# Minibinder variants against the penicillinase repressor

Target, the penicillinase repressor from Micrococcaceae: MSGVQPPGRVTAGSSGKDPSMSTTTAQEAALPFEPGEAPQVGTLERRVLDVLWKTKQAHTTRSVLEVLTSGAAPHPAYTTVATVLGHLVDKQLATRELIGQVWSYTAALSGCEFSAAHMVRALGETNDRRRCLASFATSLDPADRAYLKSLL

Starting minibinder: MTIREYFEDNNDLEFLRYMREDPERFGREFKRATLGDIDGFDEQVADEDARERLHNELFELFLAYRQRAGITDISEEELEEMLRRFVRGLAQ

Predicted starting complex, target first:
Amino acid sequence: MSGVQPPGRVTAGSSGKDPSMSTTTAQEAALPFEPGEAPQVGTLERRVLDVLWKTKQAHTTRSVLEVLTSGAAPHPAYTTVATVLGHLVDKQLATRELIGQVWSYTAALSGCEFSAAHMVRALGETNDRRRCLASFATSLDPADRAYLKSLL
Amino acid sequence: MTIREYFEDNNDLEFLRYMREDPERFGREFKRATLGDIDGFDEQVADEDARERLHNELFELFLAYRQRAGITDISEEELEEMLRRFVRGLAQ
Repeated sequence: MSGVQPPGRVTAGSSGKDPSMSTTTAQEAALPFEPGEAPQVGTLERRVLDVLWKTKQAHTTRSVLEVLTSGAAPHPAYTTVATVLGHLVDKQLATRELIGQVWSYTAALSGCEFSAAHMVRALGETNDRRRCLASFATSLDPADRAYLKSLL
Repeated sequence: MTIREYFEDNNDLEFLRYMREDPERFGREFKRATLGDIDGFDEQVADEDARERLHNELFELFLAYRQRAGITDISEEELEEMLRRFVRGLAQ
């Protein structure tokens, strides 16, 4: 009978790993959701995600608001930013930790990981995957197409 | 979720100090920001009895938070007044 553990639970050799001092596998850095199930984000959620991705540092509601207000565009109220950060945590696009009695937020995945997950989602939503992939490949510039081919 | 449930998971010192600056305005902003997420928002603030129940629930919650977090720069009396004004703002 299959007592098979899911593939990808086992470590994959990536960086300086040994049994006693090994780093975790790339699969532990995998997305918090199946790639085809990447959550949709609204316009403001995306702006907040962009702030979290812009630096590798953790952010508070105030620090996110400060970045948003440094531009020329209108900025949301403090409470709106707080609520959006909460939505991002609920969607597993951000994580948070209570540091010094203030919530500190970080992105749960990189911008590249988010983009890749949404490409997979878009492919899963089409009724003709082969045609969709052909159109995607035709749309890539030659350098990106060659690089993608080298990975396959 | 209810308004109380929002604060069970989202309270922190910055949020509390932001409310302190102008609790009634914070209530109006909170309503606009969360109306789509909070079930039965209008029912929770529909009349004086509903608002008093909400006030008492939030005061209990924030008082416990204040004690647990060791917050000393906002007195219990100030916290009670802040929350009464906040709830007034929610009803606007």

All structures and effects on binding described here were computed rather than measured, and should be read as plausible estimates.

## Binder helices 2 and 3 and the following loop

In trial 1, the predicted binding outcome for Leu13Glu with Ala33Leu was a large loss against the reference (the best design so far, here the starting one). Binder Leu13, in helix 2, had rested against target Gln101, their backbones hydrogen bonded, while binder Ala33, in helix 3, had fitted against target Thr79 and Thr80. The variant could not be placed reliably on the target. Leucine may have crowded the threonines, but the effects of the two replacements were not separated.

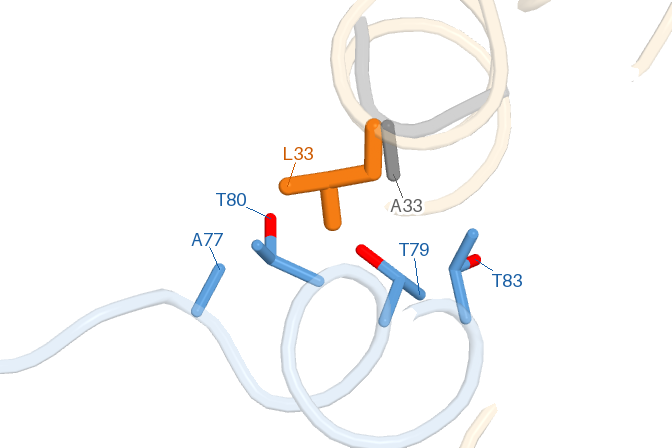
Ala33Leu overlaid on the reference pose near target Thr79, Thr80 and Thr83, with the old side chain gray, the new one orange and target residues blue. Each close-up shows one of several predicted models, with close polar atoms joined by dashes; the text counts only contacts that most of the models share.

Under Tyr18Gly and Asp37Tyr, in trial 2, modelled binding was far worse. Binder Tyr18 had lain against target Tyr78, and binder Asp37 had hydrogen bonded to target His87. No dependable arrangement of the complex emerged. Glycine removes the side chain and tends to destabilize helices, which could account for the loss, although the bulky tyrosine at position 37 may also have contributed.

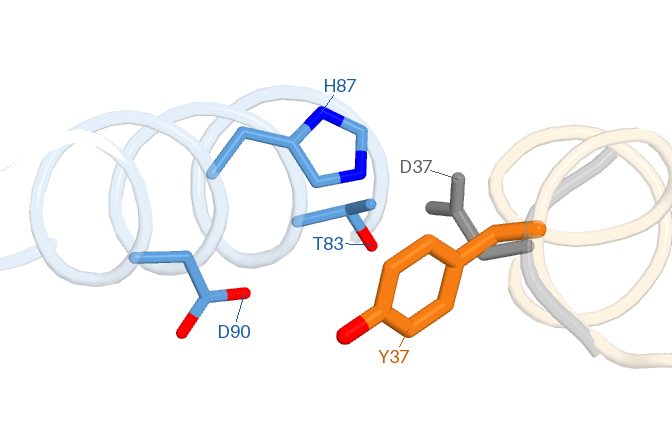
Asp37Tyr overlaid on the reference pose, with target Thr83, His87 and Asp90.

Asp39Ala, in trial 3, was classified as reducing predicted affinity. Binder Asp39, in the loop after helix 3, had made no consistent contact with the target, yet the variant's placement became uncertain. Direct contacts did not explain this result.

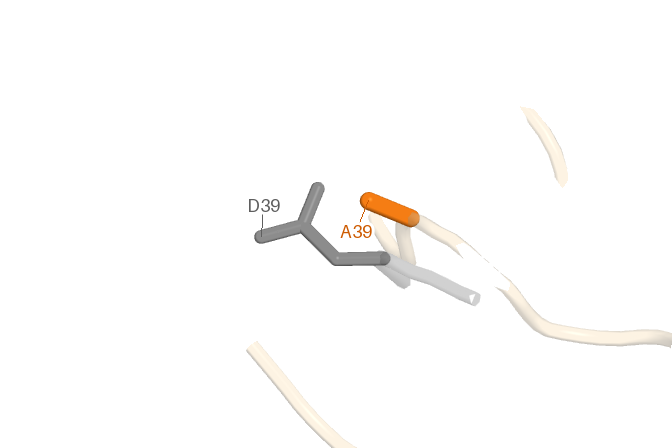
Asp39Ala overlaid on the reference pose, with no target residue near enough to be drawn.

For Glu14Tyr with Phe30Tyr, in trial 4, the computed outcome was a large loss of binding. Binder Glu14 had leaned on target Val102, whereas binder Phe30 had only grazed target Thr79. The variant had no well-defined position on the target. Exchanging a flexible acid for an aromatic ring was the more drastic change, but this trial alone could not assign the loss to it.

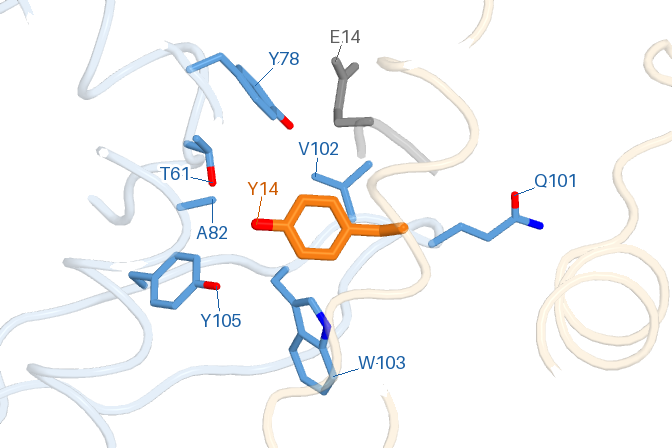
Glu14Tyr overlaid on the reference pose, with target residues including Thr61, Tyr78, Val102 and Trp103.

## Around target Asp90, Arg96 and Arg62

With Asp9Arg, in trial 5, predicted binding was far better. Binder Asp9, in helix 1, had hydrogen bonded through its backbone to target Arg96. Arginine kept that bond, formed a salt bridge with target Asp90 and hydrogen bonded to the backbone of target Gly86. A long, positive side chain thus appeared to suit Asp90 well enough to outweigh the like charge of nearby Arg96. Elsewhere, binder Glu14 and Glu29 gained hydrogen bonds to target Tyr78 and Thr79, respectively, while binder Phe15 and Tyr65 lost theirs to target Tyr78 and Gln101. This variant became the reference.

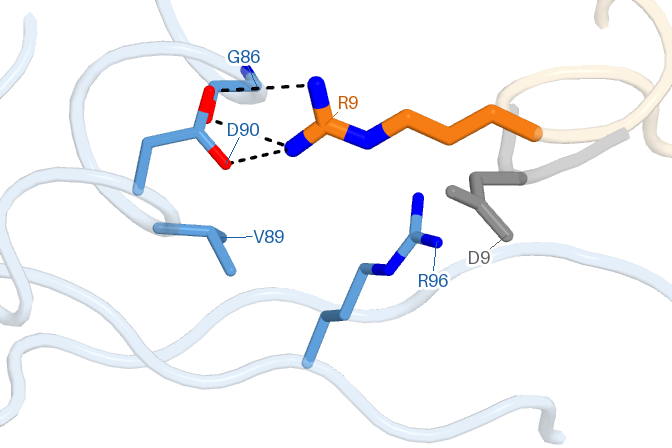
Asp9Arg with target Gly86, Val89, Asp90 and Arg96.

Asn11Leu with Tyr18Glu, in trial 6, was classified as enhancing predicted affinity. In the binder loop after helix 1, the backbone of Asn11 had hydrogen bonded to target Trp103, which Leu11 only brushed. Binder Glu18 preserved the tyrosine's contact with target Tyr78 and added a salt bridge to target Arg62. Binder Phe26 also came to rest against Tyr78. The new charge pair was a plausible source of the gain, although neither replacement was tried alone. Both were carried forward into the new reference.

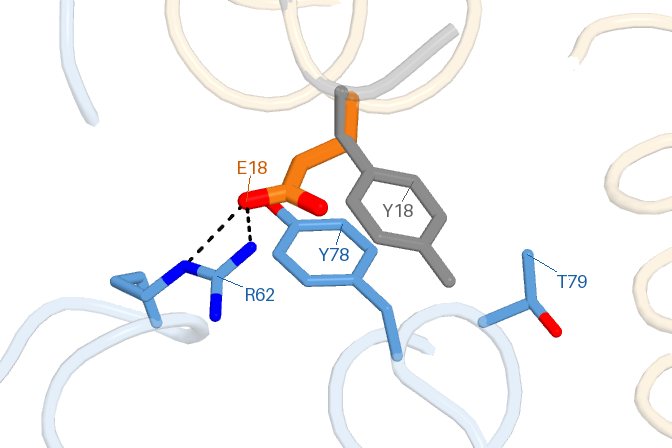
Tyr18Glu with target Arg62, Tyr78 and Thr79.

## Around target Gln101, His87 and Thr83

In trial 7, the expected outcome for Tyr65Gln was essentially no change in binding. Binder Tyr65, in helix 5, had scarcely reached target Gln101, whereas glutamine hydrogen bonded to it. Binder Ala69 meanwhile exchanged its backbone hydrogen bond to Gln101 for simple packing, so one bond may merely have substituted for another. The reference was kept.

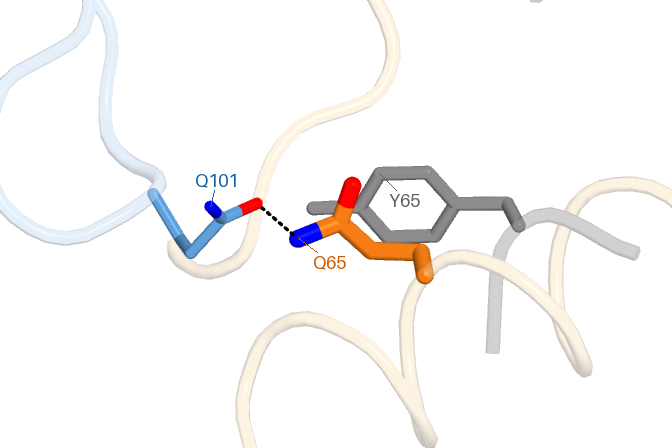
Tyr65Gln with target Gln101.

Under Asp37Arg, in trial 8, modelled binding was about the same. Both the old and the new binder side chain lay against target His87 and hydrogen bonded to it. Histidine can donate or accept a hydrogen bond, which may explain why reversing the charge was tolerated. Asp37 was retained.

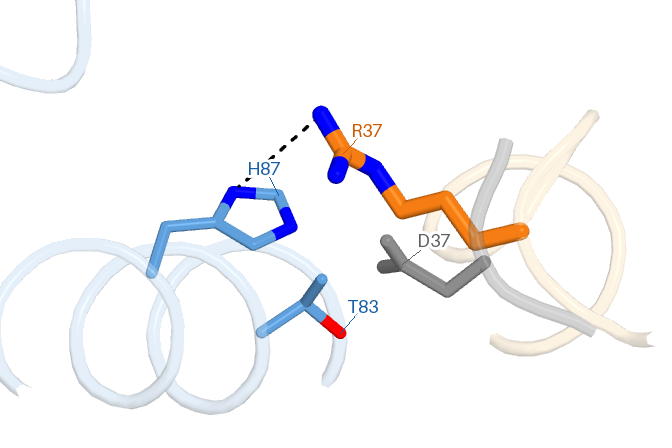
Asp37Arg with target Thr83 and His87.

Tyr6Leu with Leu13Thr, in trial 9, was classified as neutral for predicted affinity. Binder Tyr6 had hydrogen bonded to target Thr83, whereas Leu6 found no lasting partner. Binder Thr13 kept leucine's contacts with target Gln101 and added a side-chain hydrogen bond to that residue's backbone. Binder Phe15 lost its packing against target Tyr78 and Ala82. The gains and losses may have cancelled or may each have been small, and neither replacement was kept.

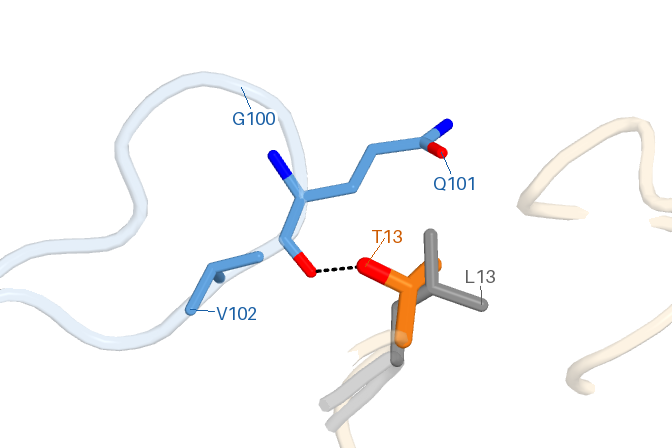
Leu13Thr with target Gly100, Gln101 and Val102.

## The Arg62 and Tyr78 surface of the target

For Glu14Asn with Glu29Arg, in trial 10, the computed outcome was a loss of binding. In the reference, binder Glu14 hydrogen bonded to target Thr60 and Tyr78 and to the backbone of Thr61 and Arg62, while lying against Arg62, Tyr78 and Val102. The shorter, neutral asparagine kept only the Val102 contact. Binder Glu29 had rested on target Ala77 and bonded through its backbone to target Thr79, but arginine merely skimmed Ala77. Binder Phe26 also lost its packing. Loss of the Glu14 network probably mattered, though either replacement could have contributed.

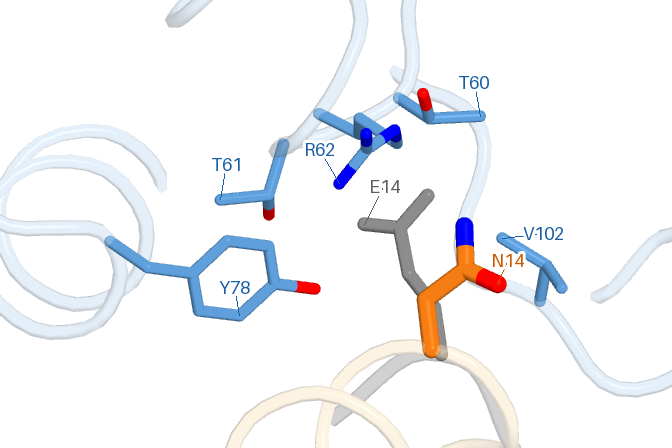
Glu14Asn with target Thr60, Thr61, Arg62, Tyr78 and Val102.

With Glu18Leu and Phe26Lys, in trial 11, predicted binding was worse. Binder Leu18 still met target Tyr78 but could not form the salt bridge to target Arg62. Binder Phe26 had covered target Tyr78 and Thr79, whereas lysine made no persistent contact, and binder Glu29 also disengaged from target Ala77 and Thr79. Removing a charge pair, an aromatic surface or both could explain the decline.

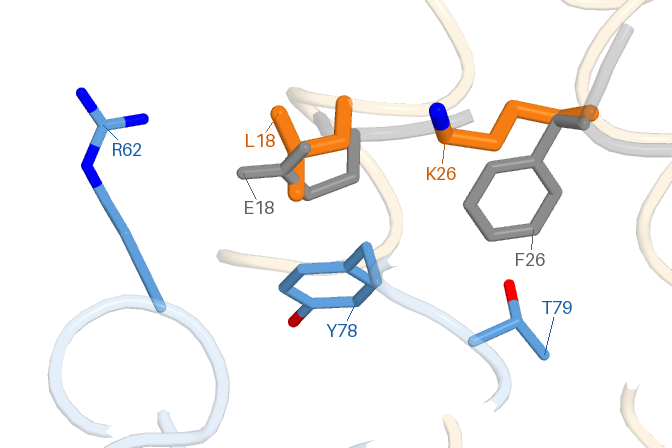
Glu18Leu and Phe26Lys with target Arg62, Tyr78 and Thr79.

Glu18Asp, in trial 12, was predicted to be affinity-neutral. The shorter acid maintained both the salt bridge to target Arg62 and the contact with target Tyr78. Binder Phe26 lost its packing against Tyr78, while the backbone of binder Phe15 gained a hydrogen bond to it. Together with trials 6 and 11, this suggested that charge mattered more than length at binder position 18. Glu18 stayed in the reference.

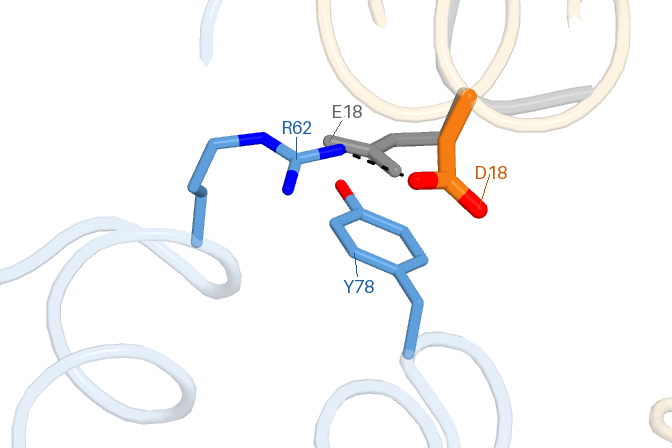
Glu18Asp with target Arg62 and Tyr78.

In trial 13, the expected binding outcome for Arg9Thr with Glu14Thr was a loss. Binder Thr9 kept the backbone hydrogen bond to target Arg96 but lacked the salt bridge to target Asp90. Binder Thr14 touched only target Tyr78 and made none of glutamate's hydrogen bonds. New bonds from binder Asn10 to target Arg96 and Trp103 apparently did not compensate. Threonine probably lacked the reach and charge suited to these sites, although the share of each was unresolved.

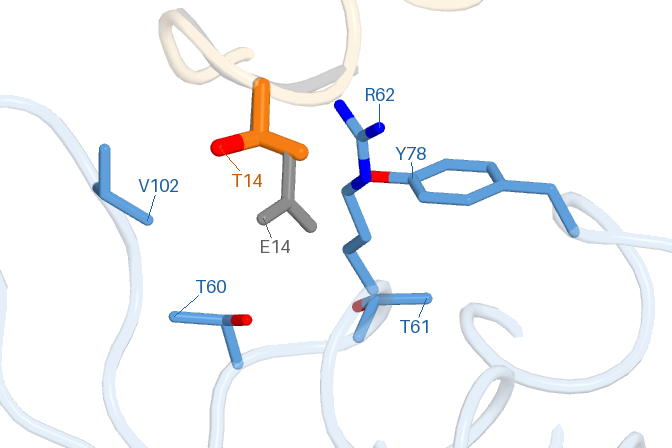
Glu14Thr with target Thr60, Thr61, Arg62, Tyr78 and Val102.

## The target's Thr79 helix and neighboring strands

Under Ala33Ser, in trial 14, modelled binding was essentially unaffected. Binder Ser33 fitted against target Thr79 and Thr80 as alanine had, and added hydrogen bonds to both. Those bonds may only have repaid the cost of removing water from the hydroxyl group. Ala33 was retained.

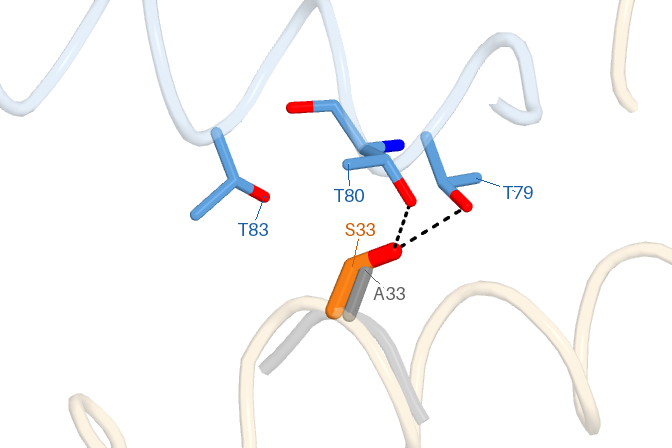
Ala33Ser with target Thr79, Thr80 and Thr83.

Asn10Val, in trial 15, was classified as neutral for computed affinity. At the end of binder helix 1, asparagine had made glancing contact with target Arg96 and Trp103, and valine made similarly faint contact with target Ala82 and Trp103. Neither side chain seemed to contribute much, and the reference stood.

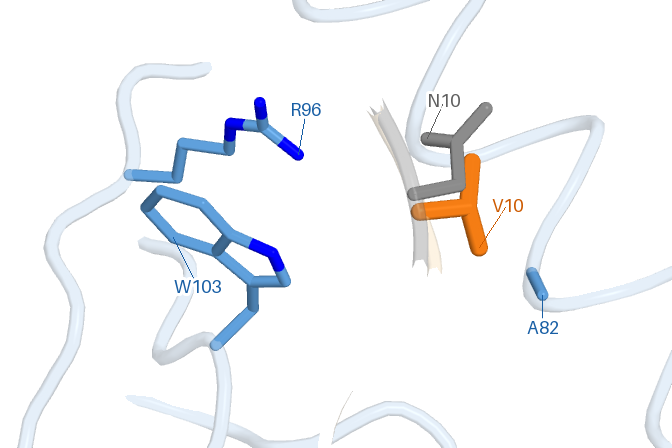
Asn10Val with target Ala82, Arg96 and Trp103.

For Leu13Ala with Asp39Glu, in trial 16, the predicted binding outcome was neither a gain nor a loss. Binder Ala13 preserved the packing and the backbone pairing with target Gln101, suggesting that a large side chain was unnecessary. Binder Glu39, like aspartate, had no stable partner on the target. Its tolerance, set against the loss with alanine in the starting design, hinted at an indirect role for the negative charge. Neither replacement was adopted.

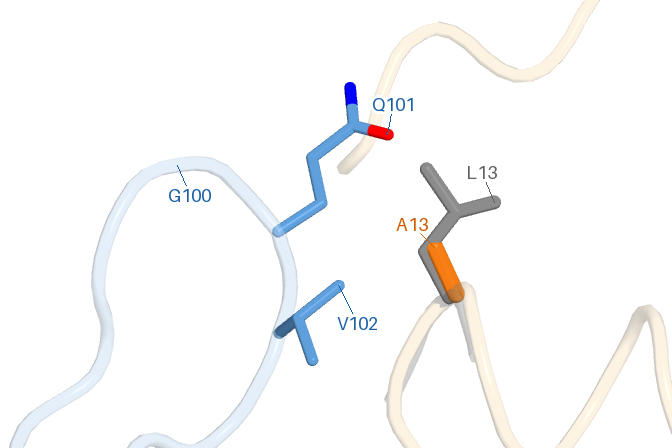
Leu13Ala with target Gly100, Gln101 and Val102.

With Phe30Tyr and Ala69Leu, in trial 17, expected binding was about the same. Binder Tyr30 stayed against target Thr79 and added a hydrogen bond through its own backbone, while binder Leu69 traded a backbone hydrogen bond to target Gln101 for packing. The tolerance of Tyr30 pointed to Glu14Tyr as the likelier cause of the loss in trial 4, although the surrounding sequence differed. The reference was unchanged.

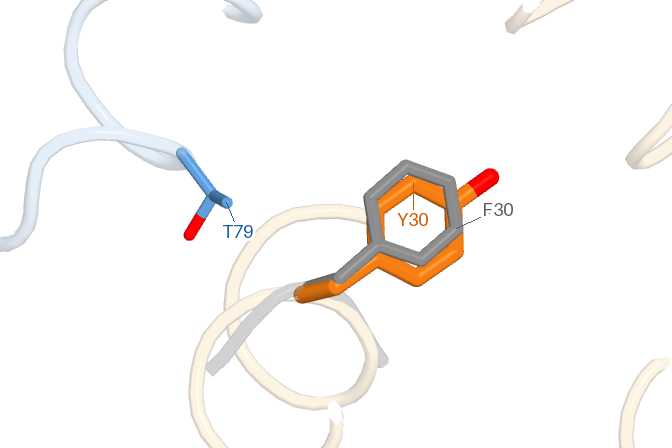
Phe30Tyr with target Thr79.

Arg9Ala with Tyr65Glu, in trial 18, was classified as greatly reducing predicted affinity. Binder Arg9 had paired with target Asp90, whereas binder Tyr65 had been only marginally in contact with target Gln101. The variant could not be positioned with confidence. Removal of the salt bridge was an explanation consistent with trials 5 and 13, but an added penalty from Glu65 could not be excluded.

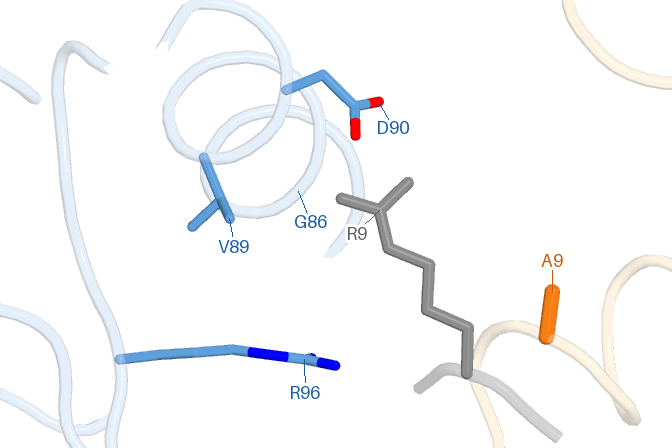
Arg9Ala overlaid on the reference pose, with target Gly86, Val89, Asp90 and Arg96.

## The interface as a whole

The best design was that of trial 6, which carried Asp9Arg, Asn11Leu and Tyr18Glu. Its interface was modelled with confidence, and its predicted binding was far better than that of the starting design.

Final minibinder: MTIREYFERNLDLEFLREMREDPERFGREFKRATLGDIDGFDEQVADEDARERLHNELFELFLAYRQRAGITDISEEELEEMLRRFVRGLAQ

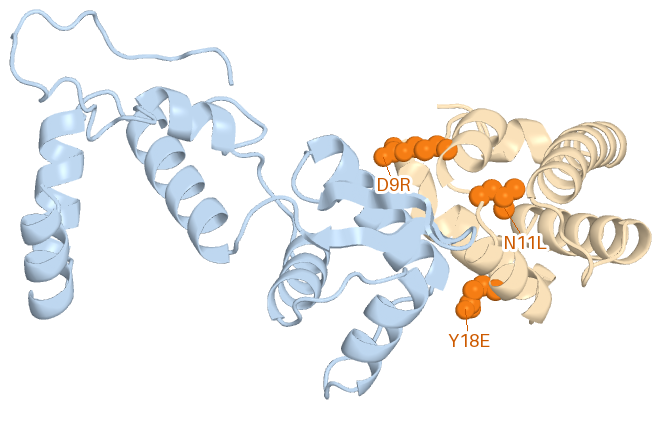
The whole final complex, with the target pale blue, the binder pale orange and the side chains that differ from the start shown as orange spheres.

The predictions favored charged side chains matched to their local partners. The clearest case was arginine at binder position 9, opposite target Asp90, the only single replacement that improved predicted binding. Evidence mostly from paired replacements also favored glutamate at position 14, reaching target Thr60, Thr61, Arg62 and Tyr78, and either acid at position 18, opposite target Arg62. Alongside these, the best design set binder Phe15, Phe26 and Phe30 against the target helix bearing Tyr78 and Thr79, with a small residue at position 33, where alanine and serine served about equally.

Binder positions 10, 13, 37 and 65 each tolerated some change, and extra hydrogen bonds at 13, 33 or 65 brought no net predicted benefit. The predictions disfavored aspartate at position 9 and alanine in place of the acid at 39. With the caution owed to paired replacements, they also argued against small neutral residues at 9, replacing Glu14, glycine or leucine at 18, lysine at 26, and a bulky side chain at 33.